Side-chain replacements in a minibinder against a Paniceae beta-barrel domain protein

The surface this binder covers combines a short hydrophobic helix, a patch of beta strand, and loops bearing both polar and nonpolar side chains. It belongs to the retrovirus-related Pol polyprotein from transposon TNT 1-94-like beta-barrel domain-containing protein of Paniceae grasses. The binder is a 68-residue miniprotein. All structures and effects described here are computed from structure predictions, and none is measured.

Target sequence: MPSSTPPPGKHDPSTNLSSDPALRPFATTMGTNASTSNLTVTSPPYYSKDAFSISSGASHHLTGNMLLFDQGSLVQYNDTLKVGNAYTMDIVGYGSISRPSLTLPDVRYVPGLKVNAVSIGQLSAMDYDVFFIKNGGCVVKERLGGEVVGEATLLNGLYMVDYLRIPLDRSCLPDYETVEAALGFL

Starting binder: MVEFEAKGYDIEIEYDEDEDEYIITFRDEDGEVILESKAPVYQDGVESDDQAKLLAKMLLQNWLKNNQ

Predicted structure:
Amino acid sequence: MPSSTPPPGKHDPSTNLSSDPALRPFATTMGTNASTSNLTVTSPPYYSKDAFSISSGASHHLTGNMLLFDQGSLVQYNDTLKVGNAYTMDIVGYGSISRPSLTLPDVRYVPGLKVNAVSIGQLSAMDYDVFFIKNGGCVVKERLGGEVVGEATLLNGLYMVDYLRIPLDRSCLPDYETVEAALGFL
Amino acid sequence: MVEFEAKGYDIEIEYDEDEDEYIITFRDEDGEVILESKAPVYQDGVESDDQAKLLAKMLLQNWLKNNQ
């Protein structure tokens, strides 16, 4: 059986989160993928512009895909994303995503980033817990009510998001002088 | 080709049909390139001139903050 055990995405949950697979290809190939890689476009589904993985190695939610952001939600913000110990990429903004399978506030925009990540740390800070299950995959629950808000399937060592719905009212307000100005857009 | 000025810099945006990407070039007042960026449509989700202009403005502002 190549498939009598669960598919790779549903394989043994003993996979260690501390070695975040969502960042491994990015970290090991930053110099090669960014500058020298002539690899074919047959990247795993995780590297598609729309697919997200659950990540323990990202301090914030990340995407390099401008199209995913809600129109008008991108706000200028400047920070540095460290990739391994030798490389950095620029965070140039943040915004929200509202798609049928994904509602996610406060996502950092990193032009050129080839992966999309949901940060476990950011989820936890917003009172959402991630539970990893026996046959692979994970469930995201709201901490207080226990409501399931998302699920991911373990596929080729990555927890690929099937759906995740985090209310956008948990997003940061624009960092400007008055709350009345923000409310005036309502 | 889209051309405009922002914050004292000249910005040129060209769509390369063969590579399916936008090429964004930032020049100072002397015409020297200070920054060049490529945004592949499939990888970066930049599918229109308006999105490329937004990206260019964000990249310039980021460059300015890092080089002040």
């Amino acid at each position: 059986m190549p498939s009598s055990t669960p598919p790779p995405g549903k394989h043994d949950p003993s996979t260690n989160l501390s070695s975040d697979p969502a960042l491994r290809p990015f970290a090991t190939t930053m110099g090669t993928n960014a500058s020298t890689s002539n690899l074919t476009v047959t990247s795993p589904p995780y590297y598609s512009k729309d697919a997200f993985s659950i990540s323990s190695g990202a301090s914030h939610h990340l995407t390099g895909n401008m199209l995913l952001f809600d129109q008008g939600s991108l706000v200028q913000y400047n920070d540095t994303l460290k990739v391994g110990n030798a490389y950095t990429m620029d965070i140039v903004g943040y915004g929200s995503i509202s798609r049928p399978s994904l509602t996610l506030p406060d996502v950092r925009y990193v032009p050129g980033l080839k992966v999309n990540a949901v940060s476990i740390g950011q989820l936890s800070a917003m009172d959402y817990d991630v539970f990893f299950i026996k046959n692979g995959g994970c469930v995201v629950k709201e901490r207080l009510g226990g409501e399931v808000v998302g699920e991911a399937t373990l596929l080729n060592g990555l927890y690929m998001v099937d759906y995740l719905r985090i209310p956008l009212d948990r997003s940061c307000l624009p960092d400007y002088e008055t709350v009345e100005a923000a409310l005036g857009f309502l | 080709m889209v051309e405009f000025e922002a914050k004292g810099y000249d910005i040129e945006i060209e769509y390369d049909e063969d590579e399916d990407e936008y090429i964004i070039t930032f020049r100072d007042e002397d015409g020297e390139v200070i920054l060049e960026s490529k945004a592949p449509v499939y990888q970066d989700g930049v599918e229109s001139d308006d999105q490329a202009k937004l990206l260019a403005k964000m990249l310039l502002q980021n460059w300015l903050k890092n080089n002040q």

At the start, the binder's helix lies across the target's Met66, Leu74, Val92, Tyr109 and Pro111, with its far end reaching Gln76, Asn78 and Asp90. A binder loop, from Tyr42 to Glu47, meets the target's Lys49, Met66, Leu67 and Lys114. Each design makes one replacement in the running best, initially the starting binder, and is compared with it.

Design 1. Replacing leucine 55 with methionine decreases predicted affinity. Leu55, in the binder's helix, rests against the target's Met66, Tyr109 and Pro111. Methionine keeps only the Pro111 contact, and the binder shifts on the target. Both side chains are hydrophobic, so the loss probably reflects shape, with branched leucine filling this spot better than a long, flexible chain.

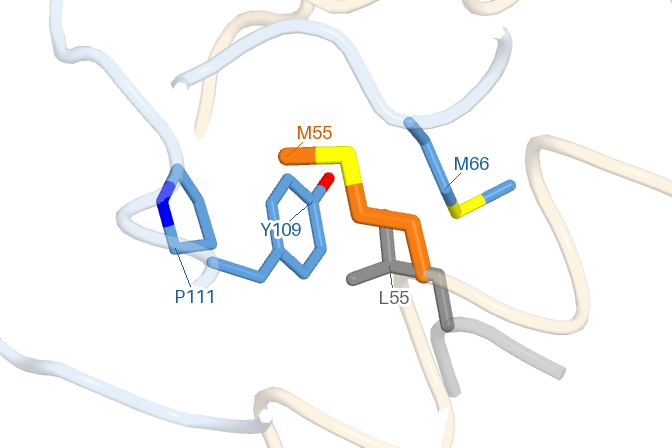
Leucine 55 to methionine, with the old side chain in gray, the new one in orange, and the target's Met66, Tyr109 and Pro111 in blue. These views use one predicted model apiece and draw its polar contacts as dashes; only those that persist from model to model count as bonds in the text.

Design 2. Changing leucine 54 to threonine leaves the modelled interaction about as strong as before. Leu54, also in the helix, lies against the target's Met66, and threonine does the same. A smaller, partly polar side chain apparently suffices here. With nothing gained, the running best keeps leucine.

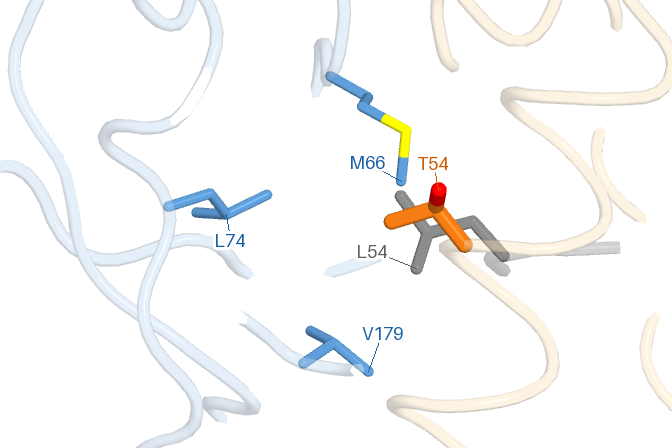
Leucine 54 to threonine, near the target's Met66, Leu74 and Val179.

Design 3. Asparagine 62 to aspartate is expected to reduce affinity. From late in the binder's helix, Asn62 hydrogen bonds to the target's Asn78 and Asp90 and touches Val92. Aspartate keeps the packing and the bond to Asn78, but loses the bond to Asp90 and places a negative charge beside it. The likely lesson is that matching shape is not enough when a hydrogen bond donor gives way to a repelling charge.

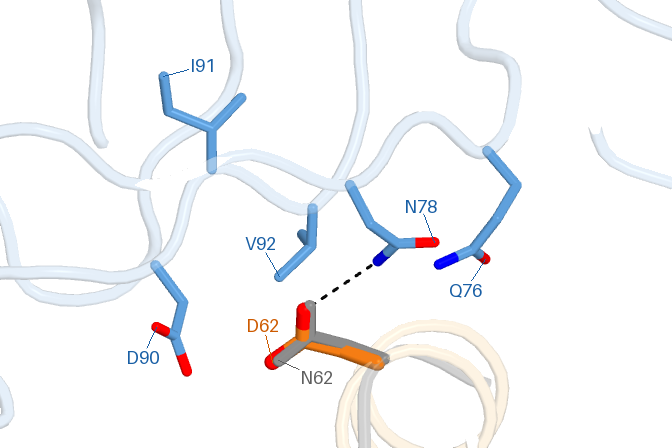
Asparagine 62 to aspartate, with the target's Asn78, Asp90 and Val92.

Design 4. With methionine 58 changed to tryptophan, the design scores far below the running best. Met58, in the middle of the binder's helix, contacts the target's Leu74, Gln76, Val92 and Tyr109, and makes a backbone hydrogen bond to Gln76. The tryptophan variant cannot be placed on the target with confidence, so its contacts are unknown. A rigid double ring may be too bulky for the space methionine occupies.

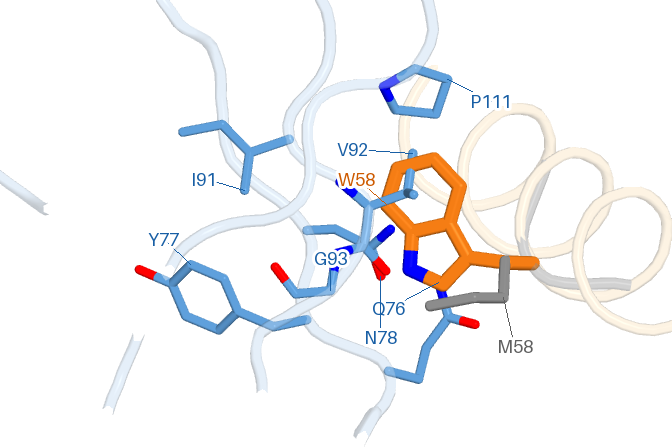
Methionine 58 to tryptophan, shown with the target's Gln76, Asn78, Val92 and Gly93.

Design 5. Leucine 55 to glutamine makes the modelled interaction much weaker. Where leucine sits among the target's Met66, Tyr109 and Pro111, glutamine yields no reliable arrangement of the complex. Burying a polar amide against these largely nonpolar groups is probably costly. Together with the milder loss from methionine, this suggests that both hydrophobicity and shape matter at this position.

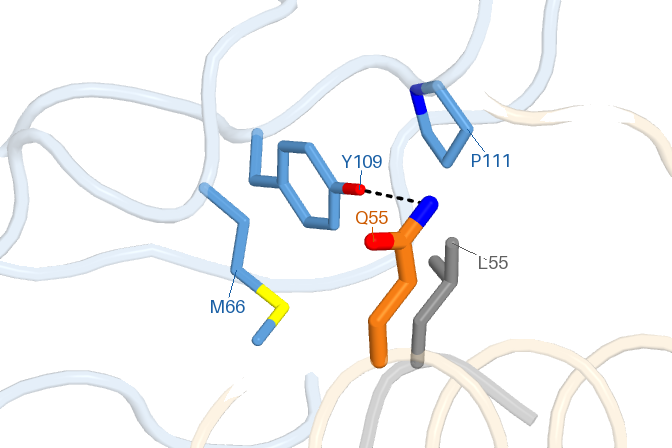
Leucine 55 to glutamine, beside the target's Met66, Tyr109 and Pro111.

Design 6. Predicted affinity is essentially unchanged when glutamine 61 becomes threonine. Both side chains reach from the binder's helix to the target's Gln76. This contact seems to need neither the length nor the amide of glutamine, and the replacement is not carried forward.

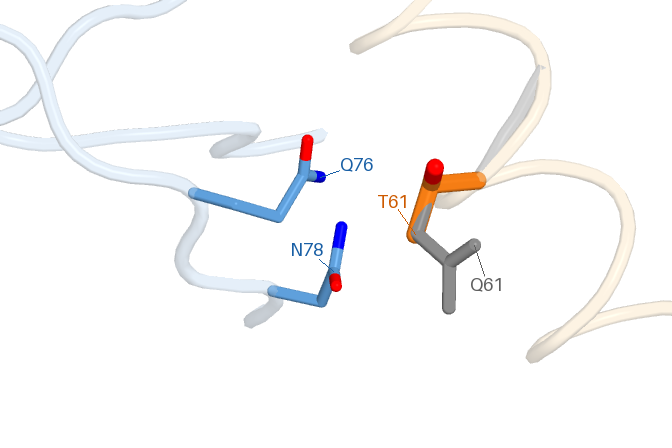
Glutamine 61 to threonine, with the target's Gln76 and Asn78.

Design 7. Leucine 54 to valine scores level with the running best. Valine gives up leucine's contact with the target's Met66 and instead touches Leu186, the last residue of the target chain. As with threonine, a smaller side chain is tolerated without benefit, so Leu54 stays.

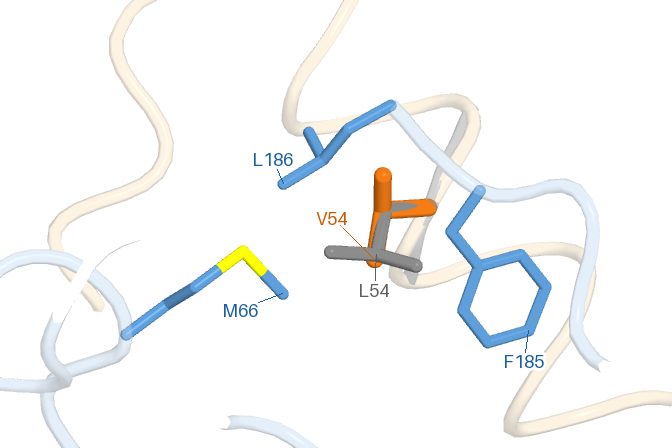
Leucine 54 to valine, near the target's Met66, Phe185 and Leu186.

Design 8. Replacing leucine 54 with tyrosine sharply decreases predicted affinity. The prediction no longer settles on a trustworthy placement of the binder. Since leucine, threonine and valine all serve about equally, a plausible reading is that the space beside the target's Met66 accepts small and medium side chains but has no room for this aromatic ring.

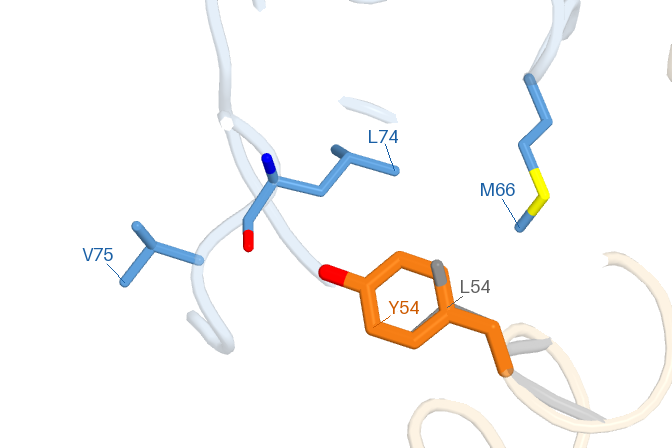
Leucine 54 to tyrosine, shown with the target's Met66, Leu74 and Val75.

Design 9. Glutamine 43 to tyrosine increases predicted affinity. This binder loop position leans on the target's Lys114 both before and after the change, and the binder moves somewhat. An aromatic ring offers a broad face to the hydrocarbon part of a lysine, which may account for the gain, although the contact partner is the same. The design with Tyr43 becomes the running best.

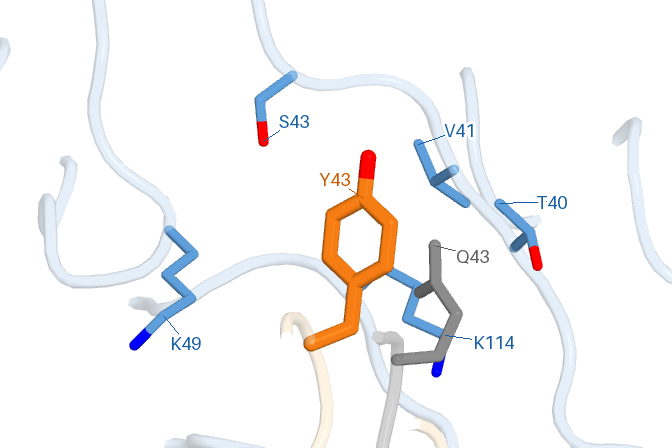
Glutamine 43 to tyrosine, with the target's Lys49 and Lys114.

Design 10. Changing asparagine 66 to lysine is expected to enhance affinity. At the end of the binder's helix, Asn66 only grazes the target's Asp90, whereas the longer, positively charged lysine forms a salt bridge with it. The binder also shifts, bringing its Ala6 against the target's Phe185 and its Lys7 against Leu183. The charge pair is the most direct explanation, though these other contacts may contribute. Lys66 joins Tyr43 in the running best.

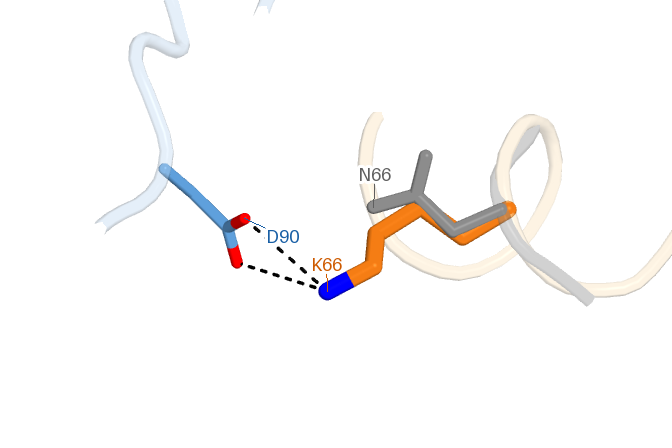
Asparagine 66 to lysine, next to the target's Asp90.

Design 11. Glutamate 47 to glutamine makes no appreciable difference to the modelled interaction. In the running best, this binder loop residue rests on the target's Leu67 and no longer forms the salt bridge with Lys49 seen at the start. Glutamine only brushes Leu67, suggesting that neither the charge nor the close contact matters much. Glu47 is retained.

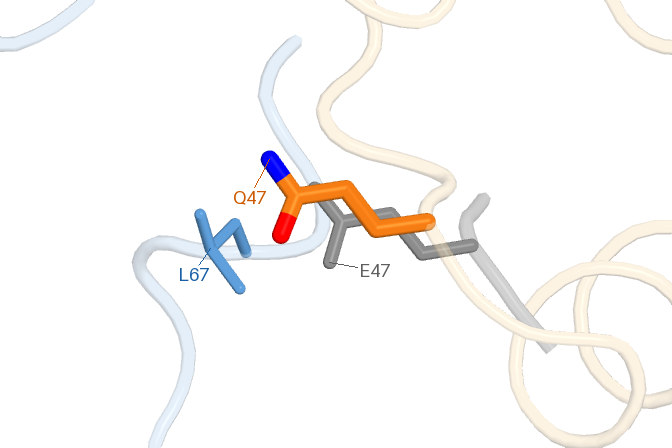
Glutamate 47 to glutamine, beside the target's Leu67.

Design 12. Aspartate 44 to asparagine is expected to hurt badly. In the running best, this loop residue forms a backbone-to-backbone hydrogen bond with the target's Met66 and a salt bridge with Lys114. Asparagine preserves the backbone bond but trades the salt bridge for a hydrogen bond to the backbone of the target's Gly112. The binder shifts, and its Lys7 and Lys57 leave the target's Leu183. Because the two side chains are nearly the same size, the missing negative charge is the likely cause.

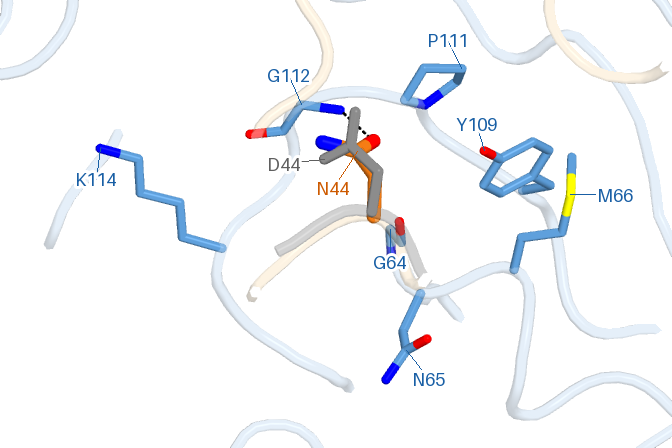
Aspartate 44 to asparagine, with the target's Met66, Gly112 and Lys114.

Design 13. The modelled interaction gets weaker with methionine 58 changed to leucine. Here methionine touches the target's Leu74, Val92, Tyr109 and Val179 and makes its backbone hydrogen bond to Gln76. Leucine holds on to Val92 and Tyr109 and lies against Gln76, but loses Leu74, Val179 and the hydrogen bond. This site seems to suit a long, unbranched chain, the reverse of the preference at binder position 55.

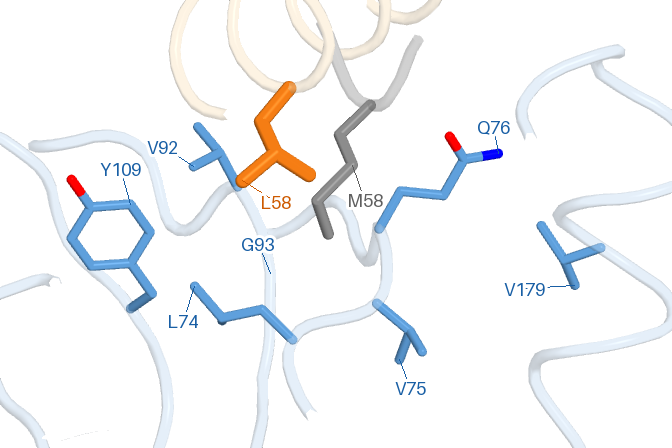
Methionine 58 to leucine, among the target's Leu74, Gln76, Val92, Tyr109 and Val179.

Design 14. Proline 40 to aspartate scores above the running best. Pro40, in the binder's fourth strand, has no consistent contact with the target, and aspartate only just reaches the target's Lys114. Meanwhile the binder's Ala6 and Lys57 lose contact with the target's Phe185, and its Lys7 with Leu183. The contacts do not explain the gain, though extra negative charge near Lys114 or a freer backbone might help. Asp40 is carried forward with Tyr43 and Lys66.

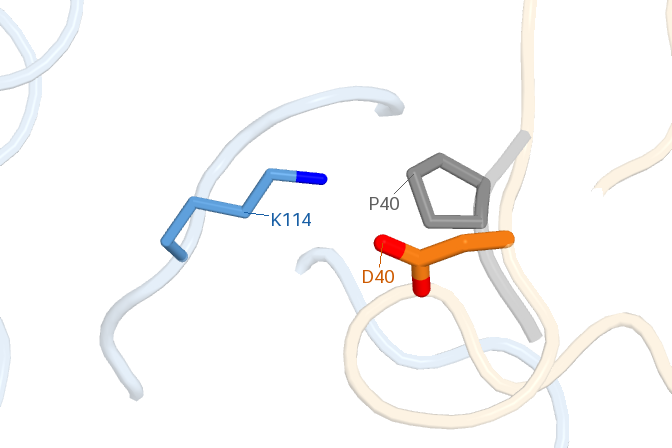
Proline 40 to aspartate, near the target's Lys114.

Design 15. Predicted affinity decreases when tyrosine 43 is replaced with threonine. Threonine still touches the target's Lys114 and even adds a hydrogen bond to it. However, the binder shifts: its Tyr42 comes away from the target's Lys49 and its Asn62 stops packing against Asn78, while its Lys57 regains Phe185. Tyrosine has now outscored both glutamine and threonine, suggesting that a broad ring is worth more here than a polar contact.

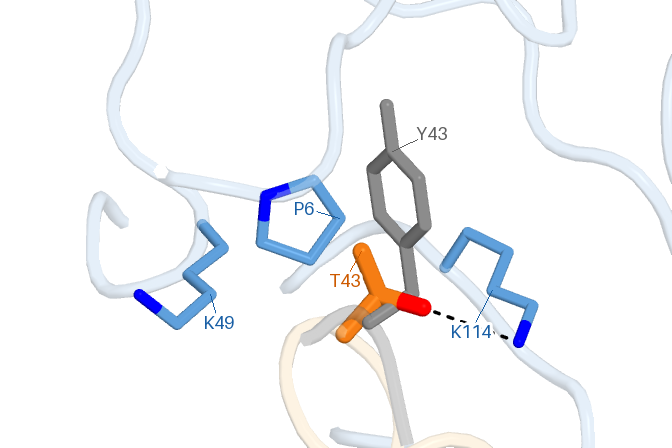
Tyrosine 43 to threonine, with the target's Lys49 and Lys114.

Design 16. Glutamate 47 to arginine is expected neither to help nor to hurt. Arginine keeps the contact with the target's Leu67 but brings a positive charge close to Lys49, and elsewhere the binder's Lys66 gains packing against the target's Asp90. Negative, neutral and positive side chains all fare similarly at position 47, perhaps because they stay exposed to water. The running best is unchanged.

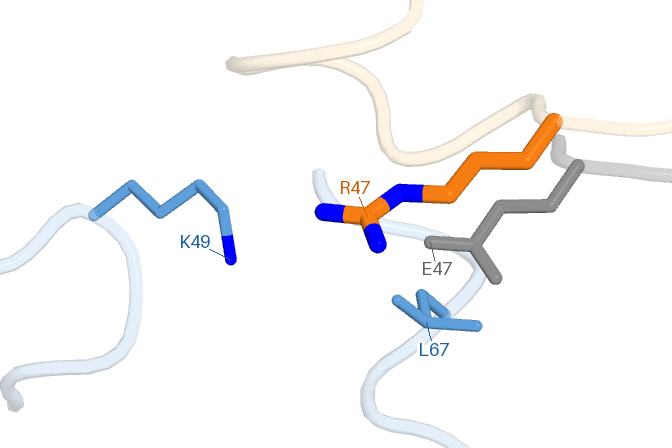
Glutamate 47 to arginine, beside the target's Lys49 and Leu67.

Design 17. Replacing methionine 58 with asparagine greatly weakens the modelled interaction. No dependable complex is predicted. A short polar side chain presumably cannot stand in for methionine against the target's Leu74, Val92 and Tyr109, so Met58 remains.

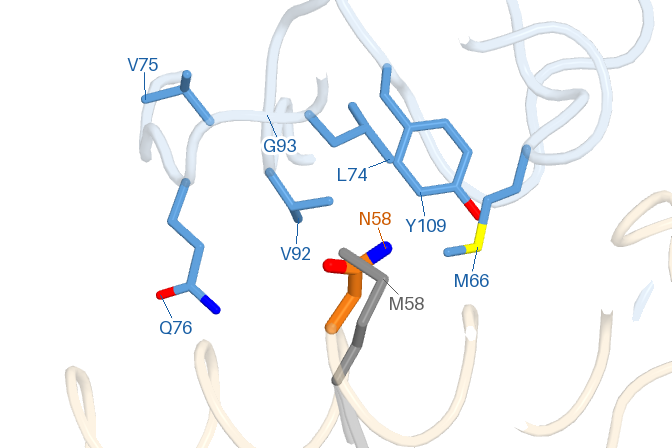
Methionine 58 to asparagine, shown with the target's Leu74, Gln76, Val92 and Tyr109.

The best design overall is design 14, which combines glutamine 43 to tyrosine, asparagine 66 to lysine and proline 40 to aspartate. It scores far above the starting binder, and its interface is predicted with confidence.

Final binder: MVEFEAKGYDIEIEYDEDEDEYIITFRDEDGEVILESKADVYYDGVESDDQAKLLAKMLLQNWLKKNQ

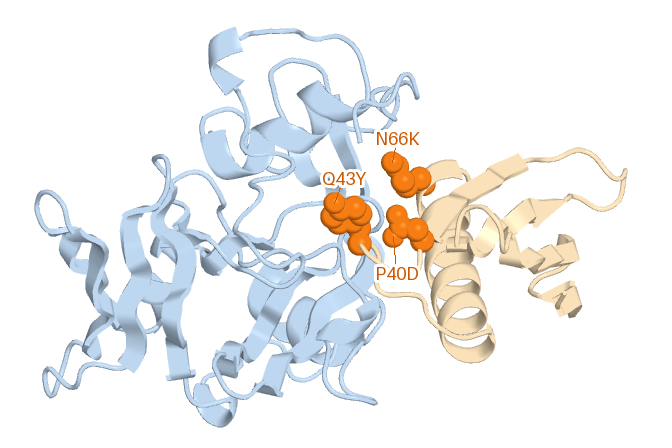
The whole final complex, with the target in pale blue, the binder in pale orange, and the side chains that differ from the start as orange spheres.

For this target, the predictions favor a closely fitted hydrophobic center on the binder's helix. Position 58 does best with long, flexible methionine against the target's Leu74, Val92 and Tyr109, and position 55 with branched leucine against Tyr109 and Pro111. Around that center, they favor complementary polar groups. The target's Asp90 is best met by a hydrogen bond donor at binder position 62 and a positive charge at 66. Its Lys114 is best met by a negative charge at binder position 44 and an aromatic ring at 43, with aspartate at 40 helping for less certain reasons.

Binder positions 47 and 61 tolerate the replacements tried, and 54 accepts smaller side chains. The predictions argue against large rings at 54 or 58, polar amides at 55 or 58, exchanging leucine and methionine at either of those two positions, placing a negative charge beside the target's Asp90, and removing the charge from the binder's Asp44.